Designing a minibinder against MgrA

An arginine projects from a helix of MgrA, a bacterial transcriptional regulator of the helix-turn-helix type. It offers a binder two kinds of chemistry: a positively charged tip and a stalk of carbon atoms to lean against. Our 79-residue minibinder is modelled over this arginine and its neighbours, facing them with its first and third helices.

The target sequence: MESCEAIGKYIGEIHRSSCIYFGKKFKKFGIGVGQYLFLINLYKHDGITQEELAQKVKLDKGTTARAIKKLEDQGYVKRVKKENDKRAYKLEVTEKAEQIKKDVYAIMDEWENEVRKYLSEKESQQLANLLNKLSKSSLIAKEDIYE

The starting binder: MYFNDLDELFDFAFAMAFSFENKEEAKKVGKIIVASAKDIKKRLNVSESEKKFARAFISEVYDDYMDDEFERDLKEALQ

Backbone model:
């Protein structure tokens, strides 16, 4: 009884399962577990800086920089110097990235649909709301837990 | 390096997989992961489904650094 109430255990298990799923599904594009969320965020927020992207994915700047470097090397992302800013670059998706965008979203939607199969519509909404609430907690959101 | 169970190893593997500056660092950590997986298997009663999961998770997280040697060693450690 008590072990099934450990929220952290189930979050970890689901996360690891998603890594396997997305790793396998994105492999044909040369995109790995460490890159796909960054690409998805750039589809939604074309032209943001690397710092803004790190904030959106809630990861440290080093991890973000390495992921963007790999996406750049693979031809999915390019850096464009911002007009009137000496050191700022904005990140844009390339034509190669645009060519796979529909397939990338289809893979994301398939995962979401598979997970939701085990829940009623009401349960799905409640779970999404609760997970969103947890993601904003002071232990997770604004505090730097990487230390 | 010592891990209490596969969950700790998975957390370590995930954290390290996106931190490497070069492939030589990745190779060194990959060897630690393989040795640790083998150690956990020897110390604990790891089921066939847990071994299959571990191989899949580590392979997908380390796909950028996977070579024939690492893949072989991982399979052997968790067979």
């Amino acid at each position: 009884m008590e072990s099934c109430e450990a929220i952290g255990k189930y979050i970890g298990e689901i996360h690891r399962s998603s890594c396997i799923y997305f790793g396998k599904k994105f492999k044909k594009f040369g995109i790995g577990v460490g890159q796909y969320l960054f690409l998805i965020n750039l589809y939604k927020h074309d032209g943001i800086t690397q710092e803004e992207l790190a904030q959106k994915v809630k990861l440290d700047k080093g991890t973000t920089a390495r992921a963007i470097k790999k996406l750049e090397d693979q031809g999915y992302v390019k850096r464009v110097k911002k007009e009137n800013d000496k050191r700022a670059y904005k990140l844009e998706v390339t034509e190669k990235a645009e060519q796979i965008k529909k397939d990338v979203y289809a893979i994301m939607d398939e995962w979401e649909n598979e997970v939701r199969k085990y829940l009623s519509e009401k349960e799905s909404q409640q779970l999404a709301n609760l997970l969103n609430k947890l993601s904003k907690s002071s232990l997770i959101a604004k505090e730097d837990i990487y230390e | 390096m010592y891990f209490n169970d596969l969950d700790e190893l998975f957390d370590f593997a995930f954290a390290m997989a996106f931190s490497f500056e070069n492939k030589e660092e990745a190779k060194k950590v990959g060897k630690i992961i393989v040795a640790s997986a083998k150690d956990i298997k020897k110390r604990l009663n790891v089921s066939e489904s847990e071994k299959k999961f571990a191989r899949a998770f580590i392979s997908e997280v380390y796909d950028d650094y996977m070579d024939d040697e690492f893949e072989r060693d991982l399979k052997e450690a968790l067979q």

All structures and effects here are computed predictions, and real binding may differ. Each candidate mutates the parent, meaning the best design so far, and is compared with it. Mutations are always in the binder.

1. What does Phe18→Leu do in helix 1? Result: predicted stability is about the same, so the parent stays. Phenylalanine rests on the target's Val33 and Gly34, whereas leucine settles against its Thr63. Both keep a backbone hydrogen bond with target Arg66, so one packing arrangement seems to substitute for the other.

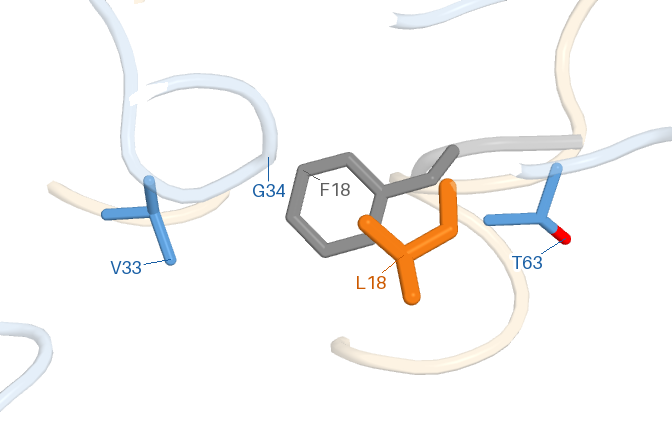
Phe18→Leu, with the old side chain in gray, the new one in orange, and target Val33, Gly34 and Thr63 in blue. The close-ups each come from a single predicted structure, whose polar contacts are dashed; the text counts only contacts that most of the models share.

2. How does Phe20→Asp fare in the loop after helix 1? Result: it is predicted to destabilize the complex and is dropped. Phenylalanine only grazes target Arg66. An acid might seem a natural partner for that arginine, but the candidate cannot be placed reliably on the target, so contacts do not explain the loss.

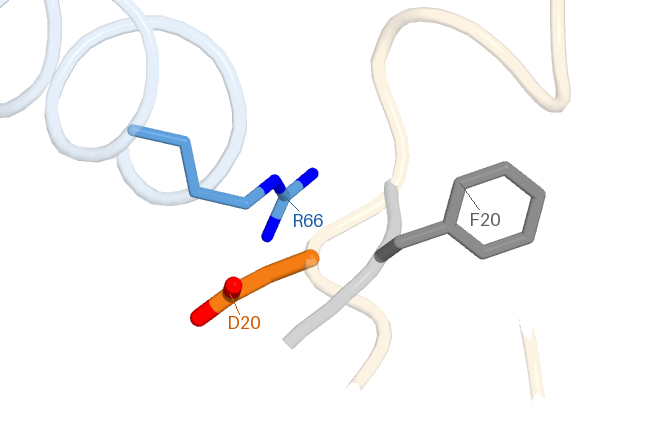
Phe20→Asp beside target Arg66.

3. What happens with Phe53→Tyr and Ala56→Leu together in helix 3? Result: a large destabilization is predicted, and neither is kept. In the parent, Phe53 lies across the target's Arg16, Ser17 and Ile20, and Ala56 also meets Ile20. Extra bulk may crowd this patch, but the new arrangement is uncertain and the pair cannot tell us which mutation is responsible.

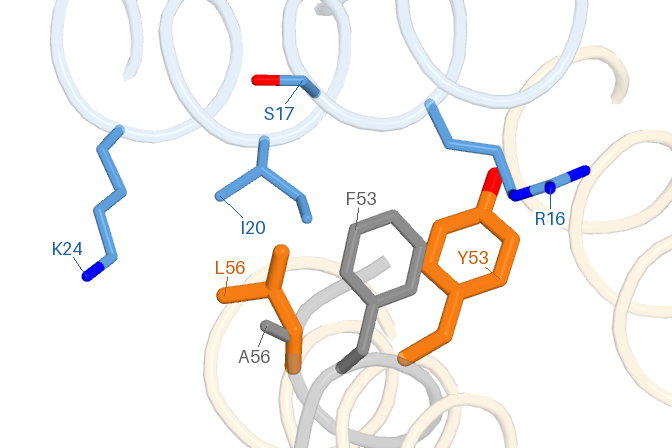
Phe53→Tyr and Ala56→Leu with target Arg16, Ser17, Ile20 and Lys24.

4. What about Phe57→Gln, also in helix 3? Result: this mutation is predicted to destabilize the complex severely, so Phe57 stays. Its ring covers the target's Arg16, Cys19 and Ile20, while the glutamine variant has no dependable bound structure. A polar amide is probably a poor replacement for a broad, greasy face on this surface.

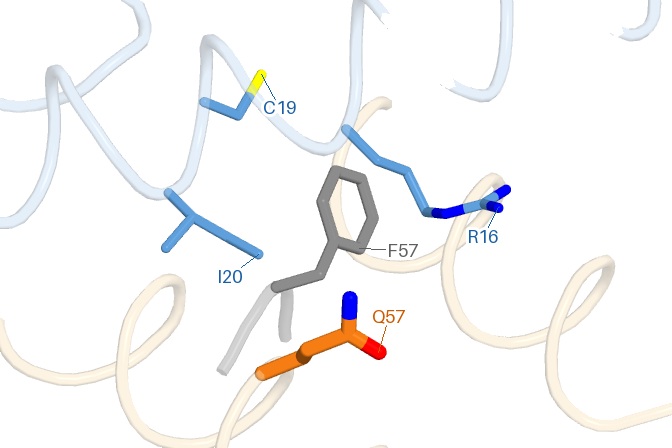
Phe57→Gln with target Arg16, Cys19 and Ile20.

5. How does the complex respond to Phe10→Gln in helix 1 plus Asp64→Tyr in the loop after helix 3? Result: the pair is predicted to destabilize it and is set aside. Phe10 leans on target Arg16, while Asp64 hydrogen-bonds to target Gln35 and forms a salt bridge with target Lys70. Losing either the packing or the charge could matter, and the candidate's placement is too uncertain to say more.

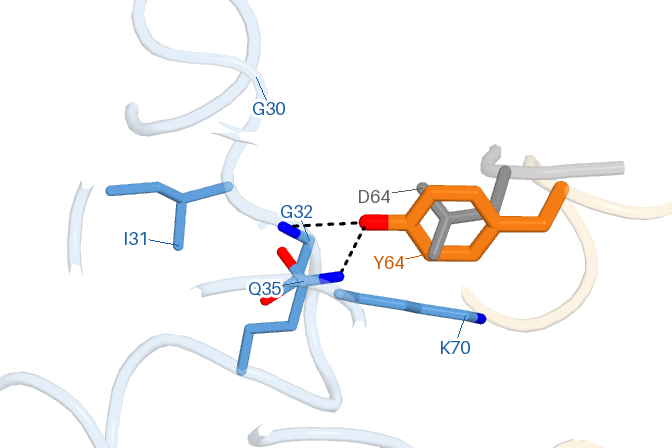
Asp64→Tyr with target Gly30, Ile31, Gly32, Gln35 and Lys70.

6. What does Ser19→Lys do at the end of helix 1? Result: it is predicted to stabilize the complex, and this candidate becomes the parent. Serine merely brushes target Arg66, but lysine forms a salt bridge with target Asp60. Its length and positive charge likely let it engage an acid that serine cannot reach.

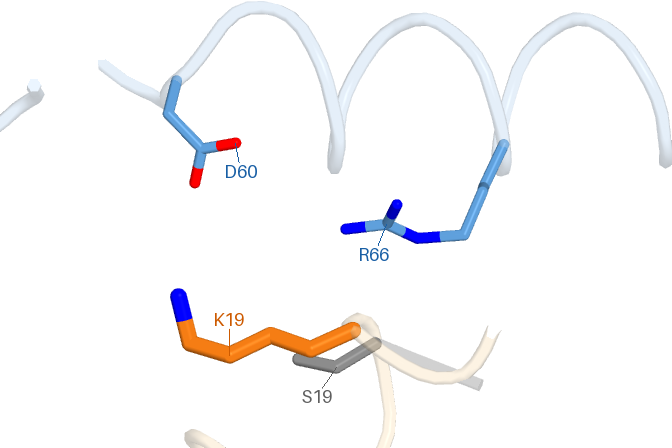
Ser19→Lys with target Asp60 and Arg66.

7. What comes of combining Phe10→Met and Ala17→Tyr in helix 1? Result: the prediction is a more stable complex, and both are carried forward. Methionine takes over the packing against target Arg16. Alanine has no consistent partner, whereas tyrosine reaches out to hydrogen-bond with the target's Gln35 and Lys70. Next door, binder Phe18 leaves target Val33 and gains packing and a backbone hydrogen bond with target Thr63. The new bonds are a plausible cause, though neither mutation is tested alone.

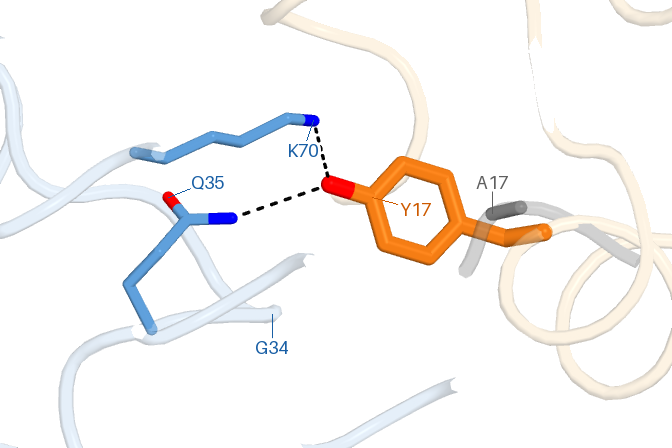
Ala17→Tyr with target Gly34, Gln35 and Lys70.

8. How does Asp7→Tyr fare, early in helix 1? Result: destabilization is predicted, so the parent keeps Asp7. Both side chains lie against target Arg16, but only aspartate forms a salt bridge with it. The bridge from binder Asp63 to target Lys27 also disappears. These losses apparently outweigh any relief from removing a negative charge near target Glu13.

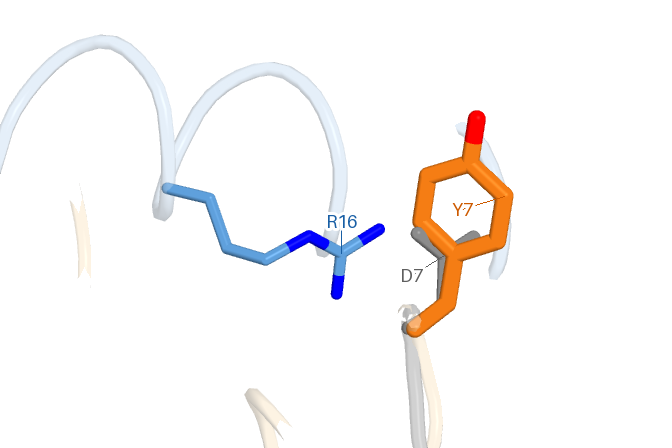
Asp7→Tyr beside target Arg16.

9. What is the effect of Met10→Gln? Result: it is predicted to destabilize the complex, and methionine stays. Both residues touch target Arg16, so the contacts alone do not explain the difference. A nonpolar side chain, whether methionine or the earlier phenylalanine, may suit the arginine's carbon stalk better than an amide that prefers water.

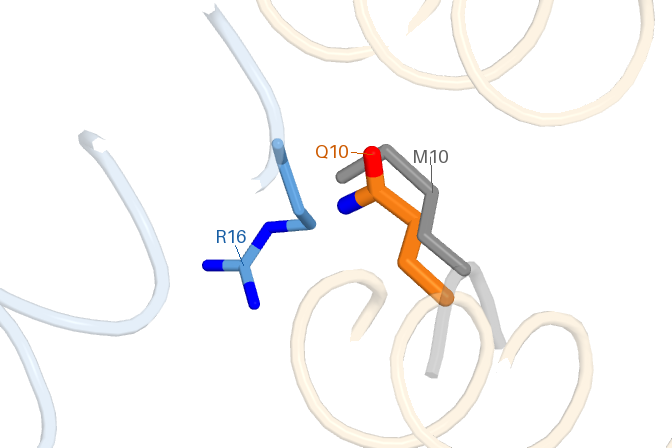
Met10→Gln beside target Arg16.

10. What does Asp63→Gln do in the loop after helix 3? Result: predicted stability hardly moves, and the parent stands. The salt bridge to target Lys27 gives way to packing against that lysine and a hydrogen bond to the backbone of target Gly23. It looks like an even trade.

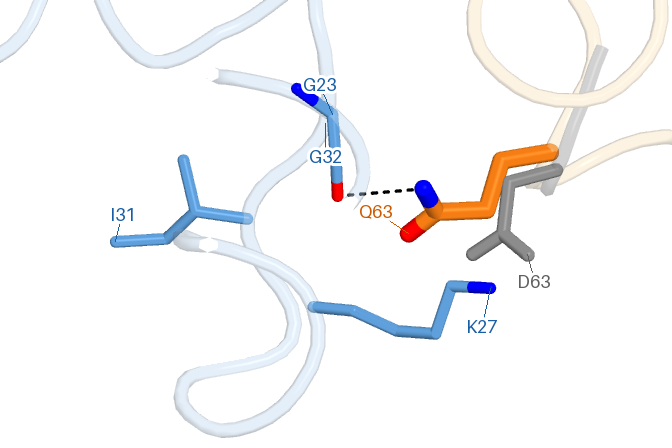
Asp63→Gln with target Gly23, Lys27, Ile31 and Gly32.

11. And Tyr65→Glu, in the same loop? Result: the complex is predicted to be about as stable as before, so Tyr65 remains. Tyrosine hydrogen-bonds to target Lys70, while glutamate forms salt bridges with both Lys70 and Arg66 of the target. The cost of drawing charged groups away from water may cancel their attraction.

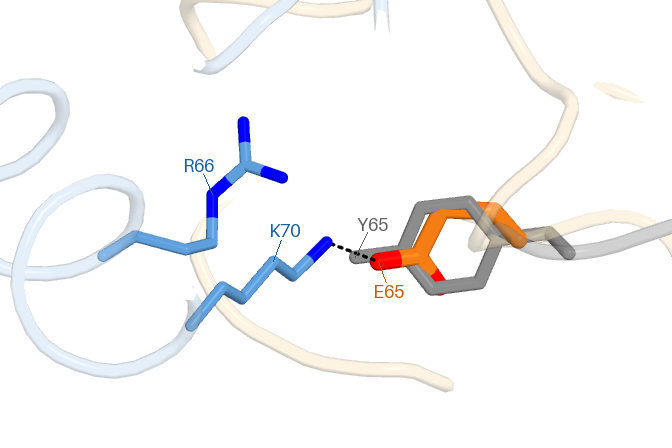
Tyr65→Glu with target Arg66 and Lys70.

12. What happens with Phe20→Leu, just past helix 1? Result: leucine is predicted to stabilize the complex and joins the parent. A glancing contact with target Arg66 becomes a backbone hydrogen bond. Leucine's side chain cannot make that bond, so it may instead help the loop settle into position. Unlike the aspartate tried here earlier, it trims the side chain while keeping it nonpolar.

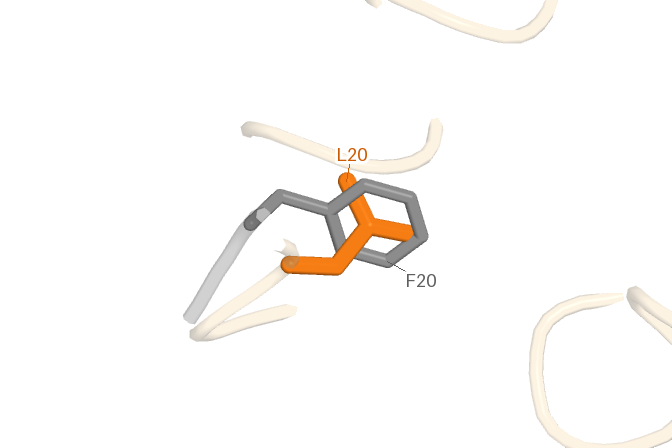
Phe20→Leu, with no target residue close enough to be drawn.

13. How do Tyr17→Glu and Phe18→Ser fare together? Result: they leave predicted stability essentially unchanged and are not adopted. Glutamate swaps tyrosine's contacts with target Gly34, Gln35 and Lys70 for a salt bridge to that lysine. Serine keeps the backbone hydrogen bond with target Arg66 but loses touch with target Gly34 and Thr63. Binder Leu20 also loses its bond to Arg66, and binder Glu60 its salt bridge to target Lys24. The new charge pair may compensate, but the contacts do not fully explain why so much can go.

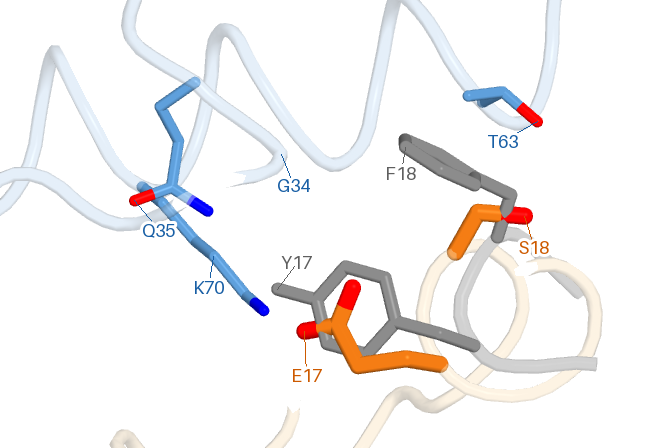
Tyr17→Glu and Phe18→Ser with target Gly34, Gln35, Thr63 and Lys70.

14. What does Phe14→Leu do in the middle of helix 1? Result: no clear shift in stability is predicted, and Phe14 is retained. The ring sits against the target's His15 and Cys19, whereas leucine only skims His15. That packing seems to contribute little beyond what a smaller nonpolar residue can supply.

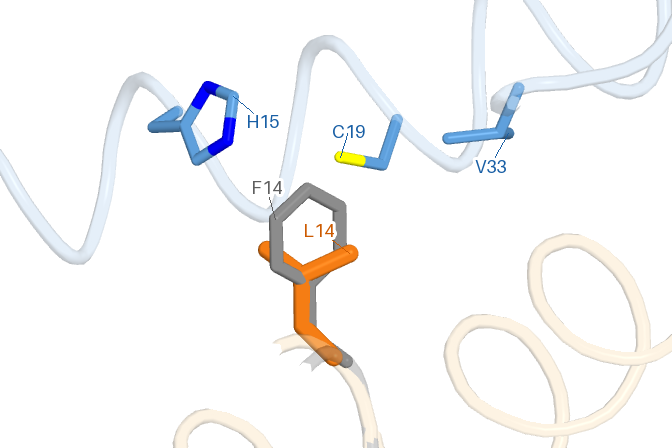
Phe14→Leu with target His15, Cys19 and Val33.

15. What about Ala37→Ile in helix 2? Result: the mutation is predicted to be neutral, leaving the parent in place. Neither residue makes lasting contact with the target, which probably explains why the added bulk has so little effect.

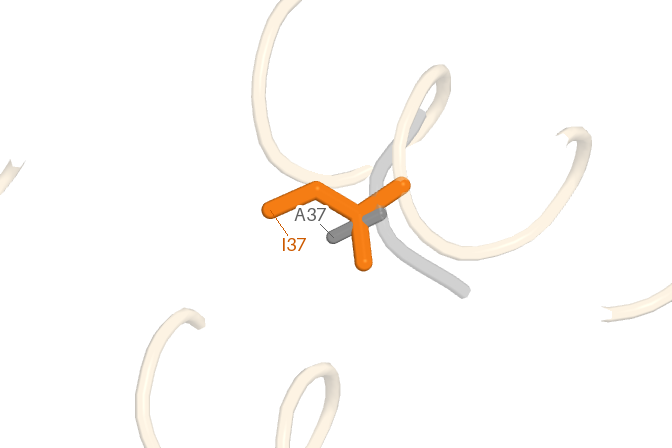
Ala37→Ile, with no target residue near enough to be shown.

16. What does Phe53→Tyr do on its own? Result: it is predicted to destabilize the complex, so phenylalanine stays. Tyrosine still rests on target Arg16 and Ile20, and adds hydrogen bonds to the backbone of target Glu13 and Ser17 and to the Ser17 side chain. However, the packing on Ser17 is lost, as is binder Glu60's salt bridge to target Lys24. Accommodating the hydroxyl may cost more than its bonds repay. The drop is milder than when Ala56→Leu accompanies it, although the parents differ.

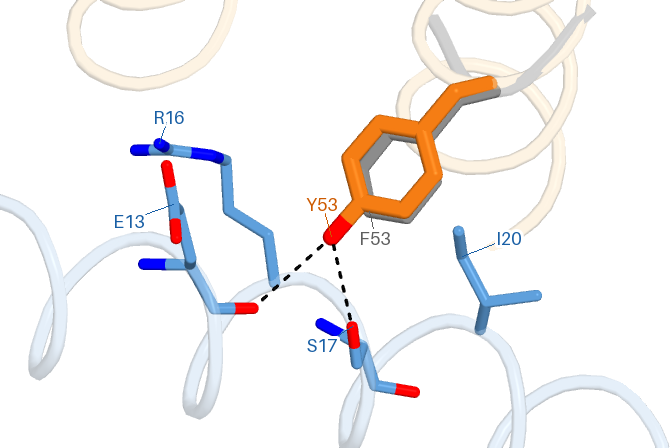
Phe53→Tyr with target Glu13, Arg16, Ser17 and Ile20.

The best design overall is candidate 12, which carries Phe10→Met, Ala17→Tyr, Ser19→Lys and Phe20→Leu. Its complex is predicted to be far more stable than that of the starting binder, and its interface is modelled with confidence.

The final sequence: MYFNDLDELMDFAFAMYFKLENKEEAKKVGKIIVASAKDIKKRLNVSESEKKFARAFISEVYDDYMDDEFERDLKEALQ

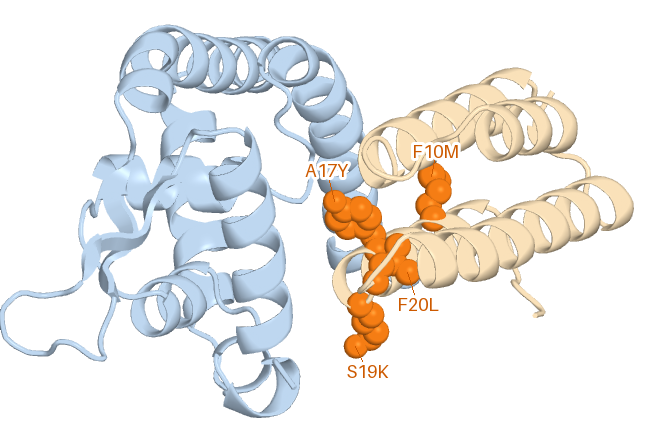
The whole final complex, with the target in pale blue, the binder in pale orange and the side chains that differ from the start as orange spheres.

So what does MgrA want from a binder? The predictions favor nonpolar cover for the target helix bearing Arg16, Cys19 and Ile20, supplied by the binder's Phe53 and Phe57, with Met10 and a small Ala56 alongside. Around this patch sit complementary charges. Binder Asp7 and Asp11 pair with target Arg16, binder Glu60 with target Lys24 and Lys27, binder Asp64 with target Lys70, and binder Lys19 with target Asp60. Of these charges, only Asp7 and Lys19 are supported by single mutations.

Near the end of helix 1, the predictions favor leucine at binder position 20 and are compatible with either tyrosine or glutamate reaching from position 17 to target Lys70, each tested alongside another mutation. Binder positions 14, 18, 37, 63 and 65 tolerate the alternatives tried. The choices to avoid are glutamine at 10 or 57, aspartate at 20, and tyrosine at 7 or 53. On the central patch, the predictions favor keeping nonpolar packing even when a polar group offers extra hydrogen bonds.